Side-chain swaps in a nanobody directed at a bacterial response regulator

The target is a response regulator transcription factor from the Terrabacteria group, possibly a single domain of the full protein. Its sequence is: MSQILIIEDEPRIAAFLEKGLRKHGYETAIATDGAEALKMVQQESFDLLLLDLGLPVKDGWTVLKELKQTQQNVPNVIILTARADDSDRFNSVQLGAKDYITKPFRLNELISRVQSILAGQ

The binder is a nanobody (VHH) with this starting sequence: QVQLQESGGGLVQAGGSLRLSCAASGRTSSIKAMGWFRQAPGKEREFVATINWKSGSTYYTDSVKGRFTISRDNAKNTVYLQMNSLKPDDTAVYYCAALVEVRSPGGVHRLTVYWGQGTQVTVSS

Predicted structure:
């Protein structure tokens, strides 16, 4: 069973994602800032991260960079964010993100992207 | 699939200018943006400039603002980087990049970046 870390500081968005992903058979955990997320990735194995760029404490850019620097097996990453700047898209994919989805998004489309990325394992 | 071909690199004295070109071919209709990155010896590849393919909006890293200009020619599927007031610190391999949205038969979207082979820019003091 695939395990997904939701990294999102907006509680309603995090709960929406968790409910939708669990309904589709995924296990989920939630981190509400970048420092919490990095700690959790060190302590257990995740198949996918759903990562907001605009996190408190450590932003999503810092999370991506530190994962790349410290992890032998970096989990798959989908960026979910309100930021639509093309430089942000380029930079996140350069840092290893597999997809970049702007808010607002449709849950069914997110689920389809998650399934496609995890099936490629 | 998108193929990228850079040209225009070379050796130039500090204070000089170069113009890089990058022509895109293949499935270019899915390009969302094009840009330039560079990698100096012993450093990570770093972002330089990007241009949105539809709107033409540009963005630059701070160290090149006012000196570098990115532009596009839609008819030729080509992006340019005009580099003025070059400094020894600008010495690097410059890579063209294309941000492409890939849509699978199941309707799934994802982003990928296609890279050129790189062109060497050397700025002598």

Residues are numbered sequentially along each chain, without an antibody numbering scheme. All structures and binding effects described here are computed, and none has been measured.

The site is largely helical. In the starting model, the target's Phe90 lies among the binder's Ala33, Phe37, Thr50, Ala97, Leu99 and Val113. CDR2 meets the target's Asp86 and Ser87, while CDR3 extends past Arg89 and Val93 to the helix bearing Arg113 and Ser116. Each trial makes one or more swaps in the parent sequence, meaning the best design up to that point, and is compared with it.

Trial 1. T112G/V113F decreases predicted affinity. In the parent's CDR3, Thr112 grazes the target's Val93, and Val113 rests against Phe90 and Val93. The variant cannot be placed reliably, so its contacts are unknown. Phenylalanine may crowd the space that valine fills, or glycine may loosen the loop, but the trial does not separate these possibilities.

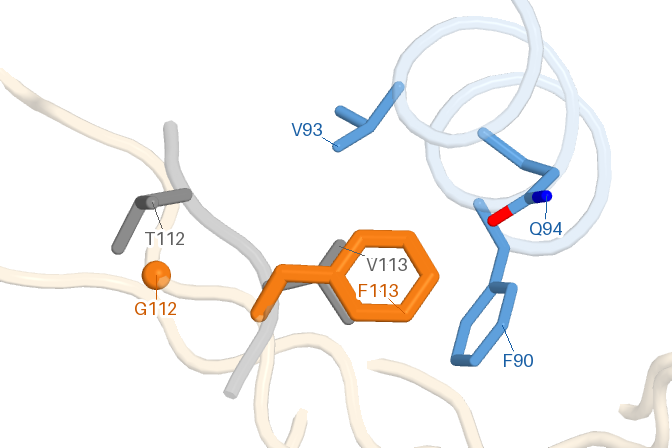
T112G/V113F beside the target's Phe90, Val93 and Gln94, with old side chains in gray, new ones in orange and target residues in blue. Dashes in these pictures mark polar contacts in a single prediction; the text goes by what most predictions agree on, which may be fewer bonds.

Trial 2. H109Y leaves predicted affinity about the same. The binder's His109, in CDR3, lies against the target's Arg113, whereas tyrosine lies against Asp99 and hydrogen-bonds through its backbone to Ser116. One set of contacts appears to replace another of similar value, and the parent sequence is kept.

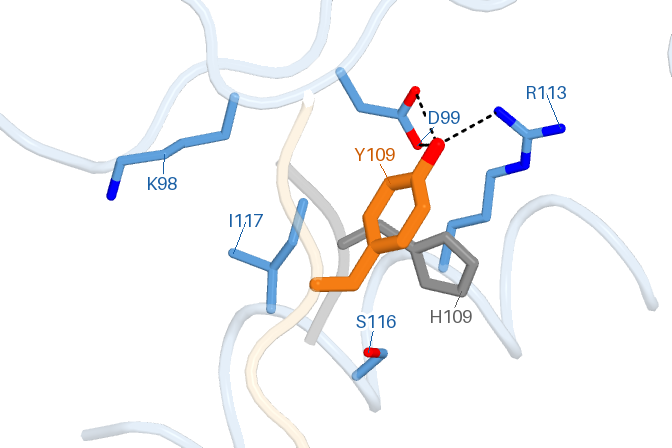
H109Y near the target's Asp99, Arg113 and Ser116, with the old binder laid onto the new pose.

Trial 3. The predicted effect of L99D is negative. The binder's Leu99, also in CDR3, packs against the target's Arg89 and Phe90, and the aspartate variant has no dependable pose. Although a carboxylate could in principle pair with arginine, the likely cost is lost nonpolar packing and a charge placed beside an aromatic ring.

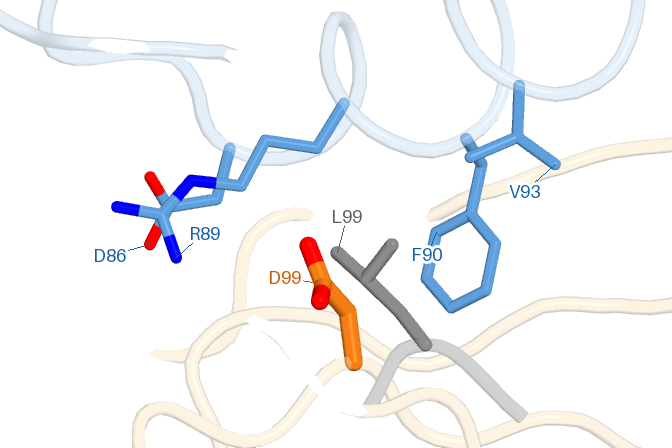
L99D with the target's Asp86, Arg89, Phe90 and Val93.

Trial 4. A33W scores below the parent. Ala33 in CDR1 touches the target's Asp86 and Phe90 with only a methyl group. With tryptophan the binding arrangement becomes uncertain, plausibly because an indole ring cannot fit where the two proteins already approach so closely.

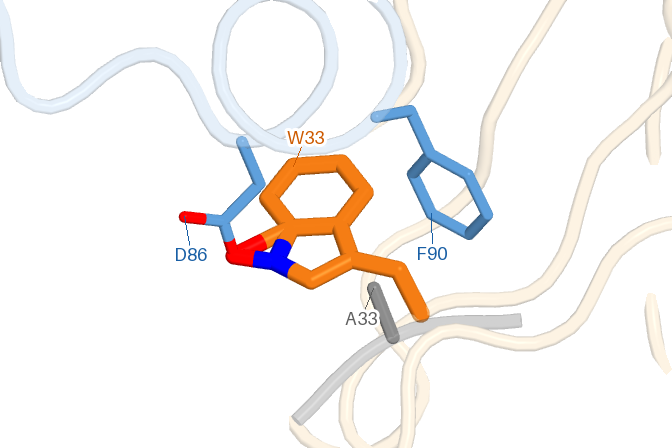
A33W next to the target's Asp86 and Phe90.

Trial 5. Y59F/L99V ranks worse. The parent's Tyr59, in CDR2, contacts the target's Ser87, and its Leu99 contacts Arg89 and Phe90; neither replacement can be located with confidence. The first swap removes a hydroxyl, while the second shortens the side chain and moves its branch toward the backbone. Either could account for the decline.

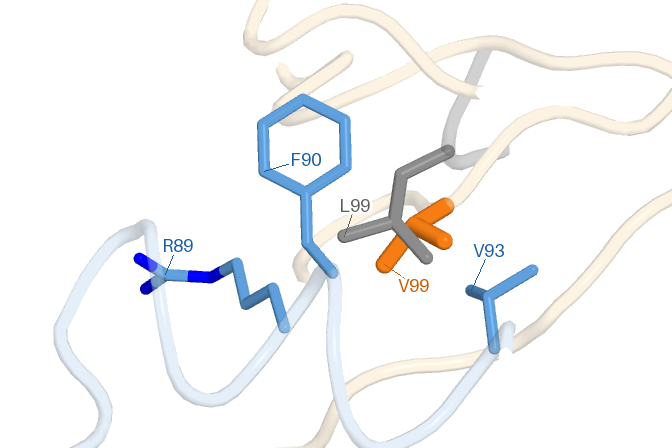
The L99V swap of Y59F/L99V, with the target's Arg89, Phe90 and Val93.

Trial 6. With G35N, predicted affinity decreases. Gly35 of CDR1 makes only marginal contact with the target's Phe90, and the variant yields no trustworthy complex. The absence of a side chain may be what leaves room for the target's ring, in which case asparagine would intrude with a polar amide.

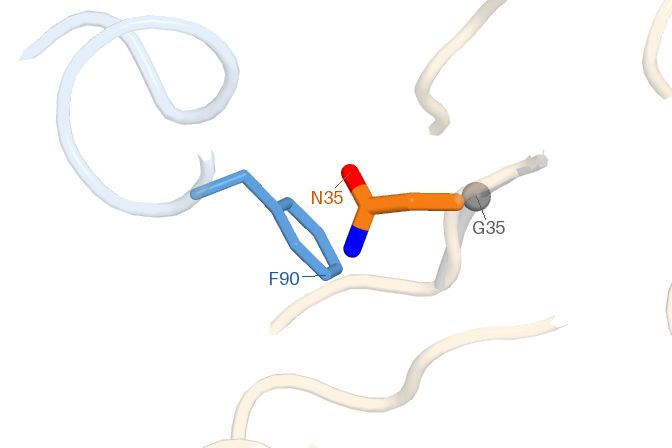
G35N beside the target's Phe90, with the variant laid onto the earlier design's pose.

Trial 7. L99Y has a negative predicted effect. Leucine's packing against the target's Arg89 and Phe90 gives way to an unresolved pose. Tyrosine can in general stack with both arginine and phenylalanine, but its long, flat ring probably fits this space less well than a branched aliphatic chain.

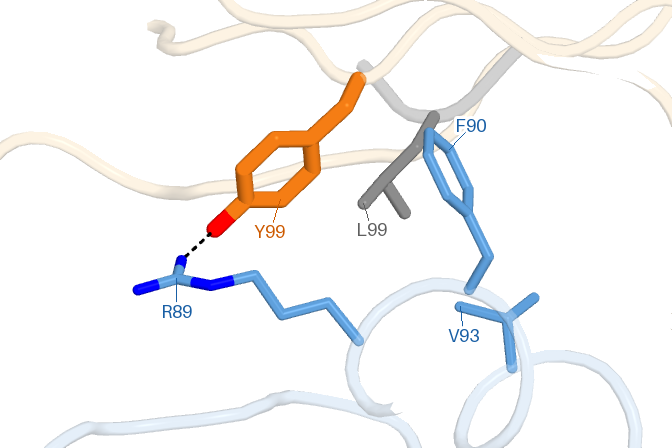
L99Y among the target's Arg89, Phe90 and Val93.

Trial 8. G35S also scores below the parent. Serine adds little bulk where glycine skirts the target's Phe90, yet the model again fails to settle on a pose. Together with the asparagine result, this suggests that the position has little tolerance for added volume, polarity or both.

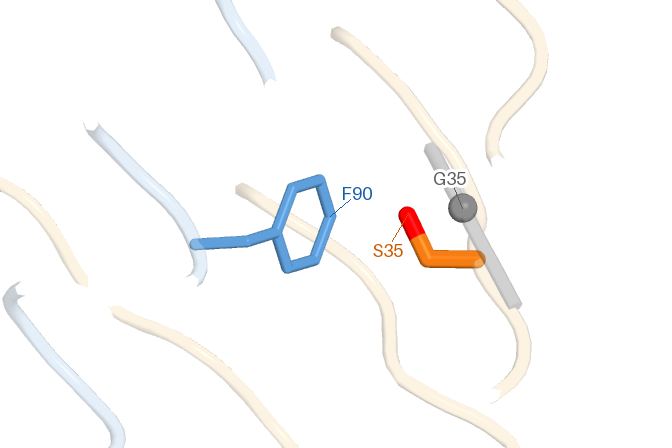
G35S next to the target's Phe90.

Trial 9. Predicted affinity decreases for L99R/L111Y. Both CDR3 leucines lie against the target's Arg89 in the parent, with Leu99 also touching Phe90, and the variant's contacts cannot be assigned. The new arginine could repel Arg89, and the tyrosine could be too bulky, but neither swap is tested alone.

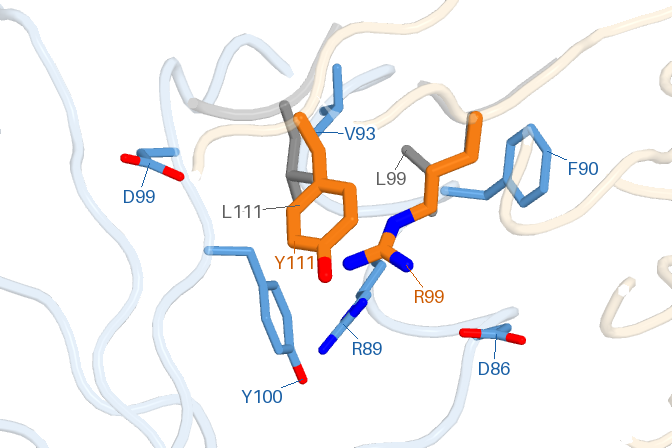
L99R/L111Y near the target's Arg89, Phe90, Val93 and Tyr100, with the variant laid onto the earlier design's pose.

Trial 10. N52T ranks worse than the parent. Asn52 in CDR2 both packs against the target's Asp86 and forms a hydrogen bond to it. The threonine variant is not docked convincingly. Threonine can also donate a hydrogen bond, but its shorter, branched side chain may not reach the carboxylate at a suitable angle.

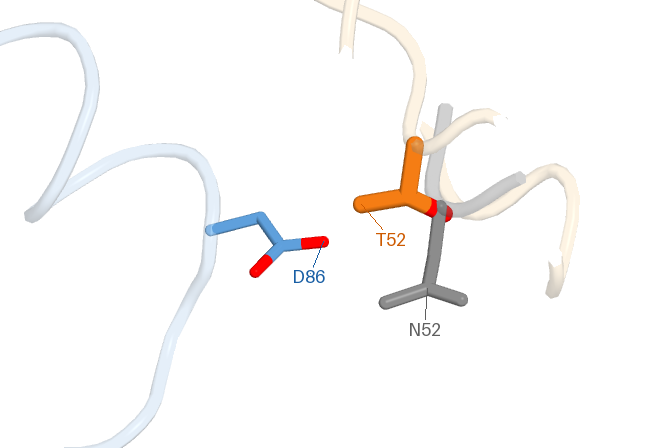
N52T beside the target's Asp86.

Trial 11. For G35D the predicted effect is negative, and the position of the binder is again uncertain. Aspartate would put a charge where glycine just brushes the target's Phe90. Since neutral asparagine and serine also fare worse, lack of room is the simplest shared explanation, although all three replacements are polar.

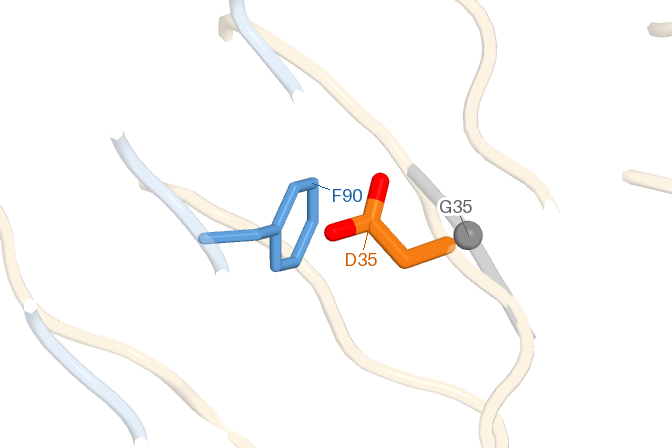
G35D near the target's Phe90, with the variant laid onto the earlier design's pose.

Trial 12. K32L produces a large increase in predicted affinity. Lys32 in CDR1 lies at the edge of the interface, just touching the target's Asp86, and leucine makes similarly faint contact with Arg89. These contacts do not explain the gain. Removing a positive charge near Arg89, or steadying the loop, might contribute. The variant becomes the parent sequence.

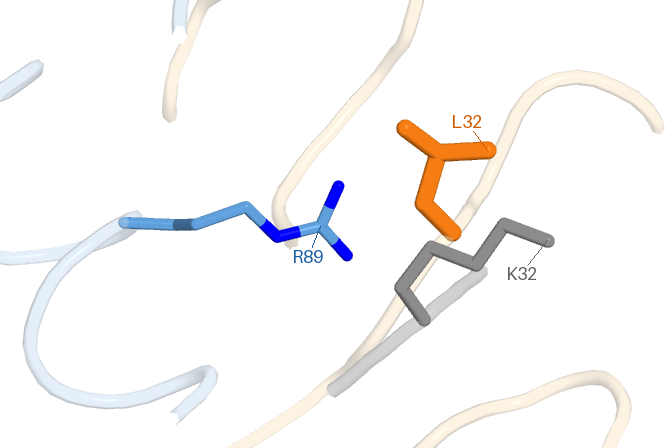
K32L beside the target's Arg89.

Trial 13. V108Y/T112I scores above the new parent. In CDR3, Val108 by now only grazes the target's Ser116, and tyrosine extends this light contact to Gly120. Isoleucine at 112 touches the target's Val93 as lightly as threonine does. Elsewhere, the binder's Leu99 gains packing against Val93, His109 gains contact with Asp99, and framework Trp115 forms a hydrogen bond to Gln94. The benefit may therefore come from better seating of the whole loop, and it cannot be assigned to one swap. Both are carried forward.

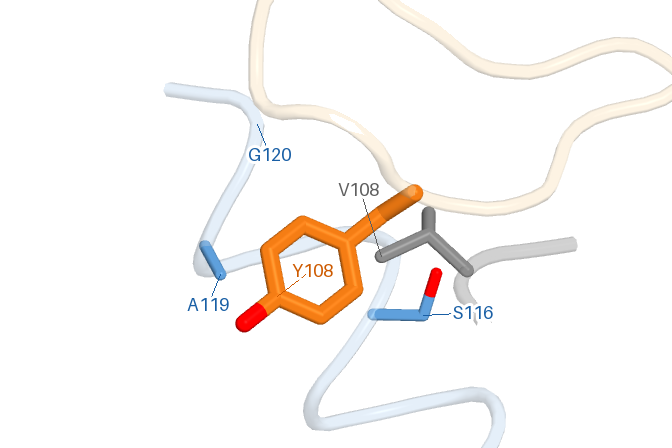
The V108Y swap of V108Y/T112I, with the target's Ser116, Ala119 and Gly120.

Trial 14. L99G sharply decreases predicted affinity. In this parent, the binder's Leu99 spans the target's Arg89, Phe90 and Val93. Glycine removes the entire side chain, and no reliable pose remains. A cavity in the nonpolar center of the interface is the likely cause, perhaps compounded by a more flexible CDR3.

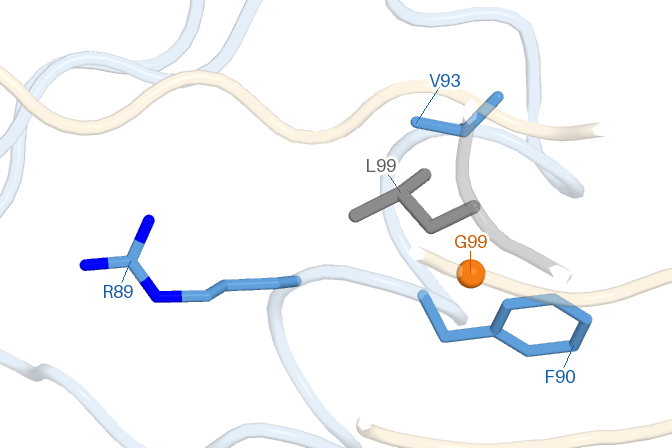
L99G with the target's Arg89, Phe90 and Val93.

Trial 15. The predicted effect of Y59K is positive. The binder's Tyr59 now rests against the target's Asp85, and lysine replaces that contact with a salt bridge. A flexible, positively charged side chain suits this acidic loop residue, and the pairing appears to outweigh the loss of packing between the binder's Leu99 and the target's Val93. Lys59 joins the parent sequence.

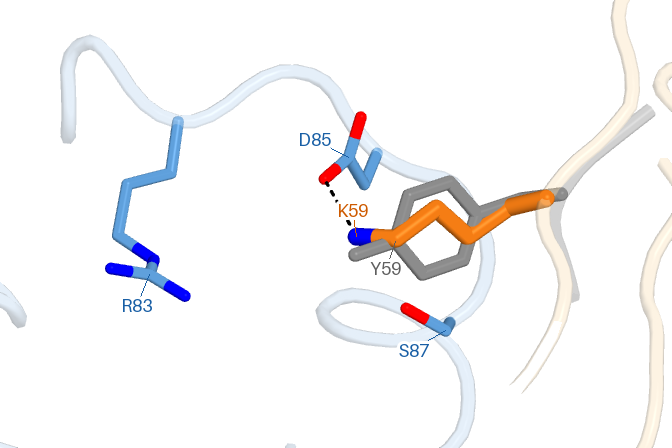
Y59K near the target's Arg83, Asp85 and Ser87.

Trial 16. L99I/L111F ranks far worse. The parent's Leu99 contacts the target's Arg89 and Phe90. Its Leu111 now lies against Val93, Asp99 and Tyr100 and forms a backbone-to-backbone hydrogen bond with Lys98. The variant's pose is too uncertain to interpret. Both swaps preserve hydrophobicity, which points to shape as the difficulty, though either the shifted branch or the added ring could be responsible.

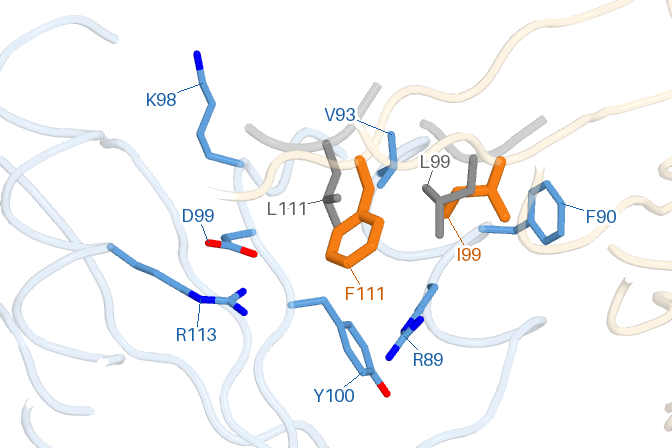
L99I/L111F among the target's Arg89, Phe90, Val93, Lys98, Asp99 and Tyr100.

Trial 17. L99M scores below the parent. Methionine keeps leucine's contacts with the target's Arg89 and Phe90 and also reaches Val93, but the binder's Leu111 loses its packing against Tyr100. A flexible nonpolar chain thus seems able to occupy the space, possibly at the expense of packing farther along the loop. Leucine is retained.

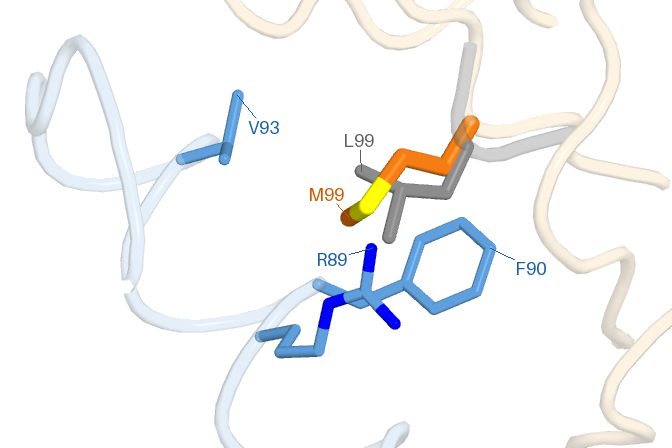
L99M against the target's Arg89, Phe90 and Val93.

Trial 18. H109Y, repeated in the current parent, has a neutral predicted effect. Histidine and tyrosine each hydrogen-bond to the target's Asp99 and, through the backbone, to Ser116. Tyrosine exchanges packing on Arg113 for packing on Asp99, and the binder's Leu99 regains contact with the target's Val93. The preserved hydrogen bonds may explain the tie, and His109 stays.

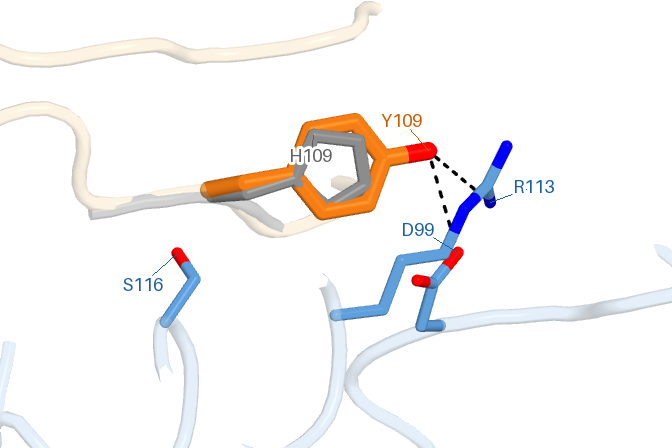
H109Y with the target's Asp99, Arg113 and Ser116.

The best design overall carries K32L/Y59K/V108Y/T112I. Its predicted affinity is far above that of the start, although the modelled interface is only moderately confident. Its sequence is: QVQLQESGGGLVQAGGSLRLSCAASGRTSSILAMGWFRQAPGKEREFVATINWKSGSTKYTDSVKGRFTISRDNAKNTVYLQMNSLKPDDTAVYYCAALVEVRSPGGYHRLIVYWGQGTQVTVSS

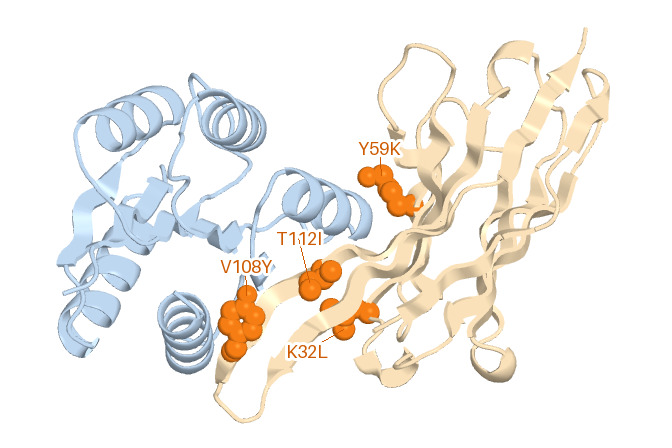
The whole final complex, with the target in pale blue, the binder in pale orange and the side chains that differ from the start as orange spheres.

The predictions favor a binder that fits closely around the target's Phe90 and the neighboring Arg89 and Val93. The binder's Phe37, Thr50, Ala97, Leu99 and Val113 line this region, with small residues at 33 and 35 apparently leaving room for the ring. Leucine is preferred at 99, where every variant tried ranks worse. Leu111 extends the packing to the target's Tyr100, although it and Val113 are changed only in paired swaps.

Around this center, the predictions favor polar partners for the target's acidic residues: lysine at 59 for Asp85, asparagine at 52 for Asp86, and either histidine or tyrosine at 109 for Asp99. Hydrogen bonds from Trp115 to the target's Gln94, and from the CDR3 backbone to Lys98 and Ser116, complete the modelled interface. The binder's Arg110 lies close to the like-charged Lys98, but no trial examines it.

The gains come from the margins, with leucine at 32, lysine at 59, and the combination of Tyr108 and Ile112. The changes to avoid, according to these predictions, are added bulk or polarity beside the target's Phe90, a shorter side chain at 52, and the replacement of Leu99, even by another hydrophobic residue.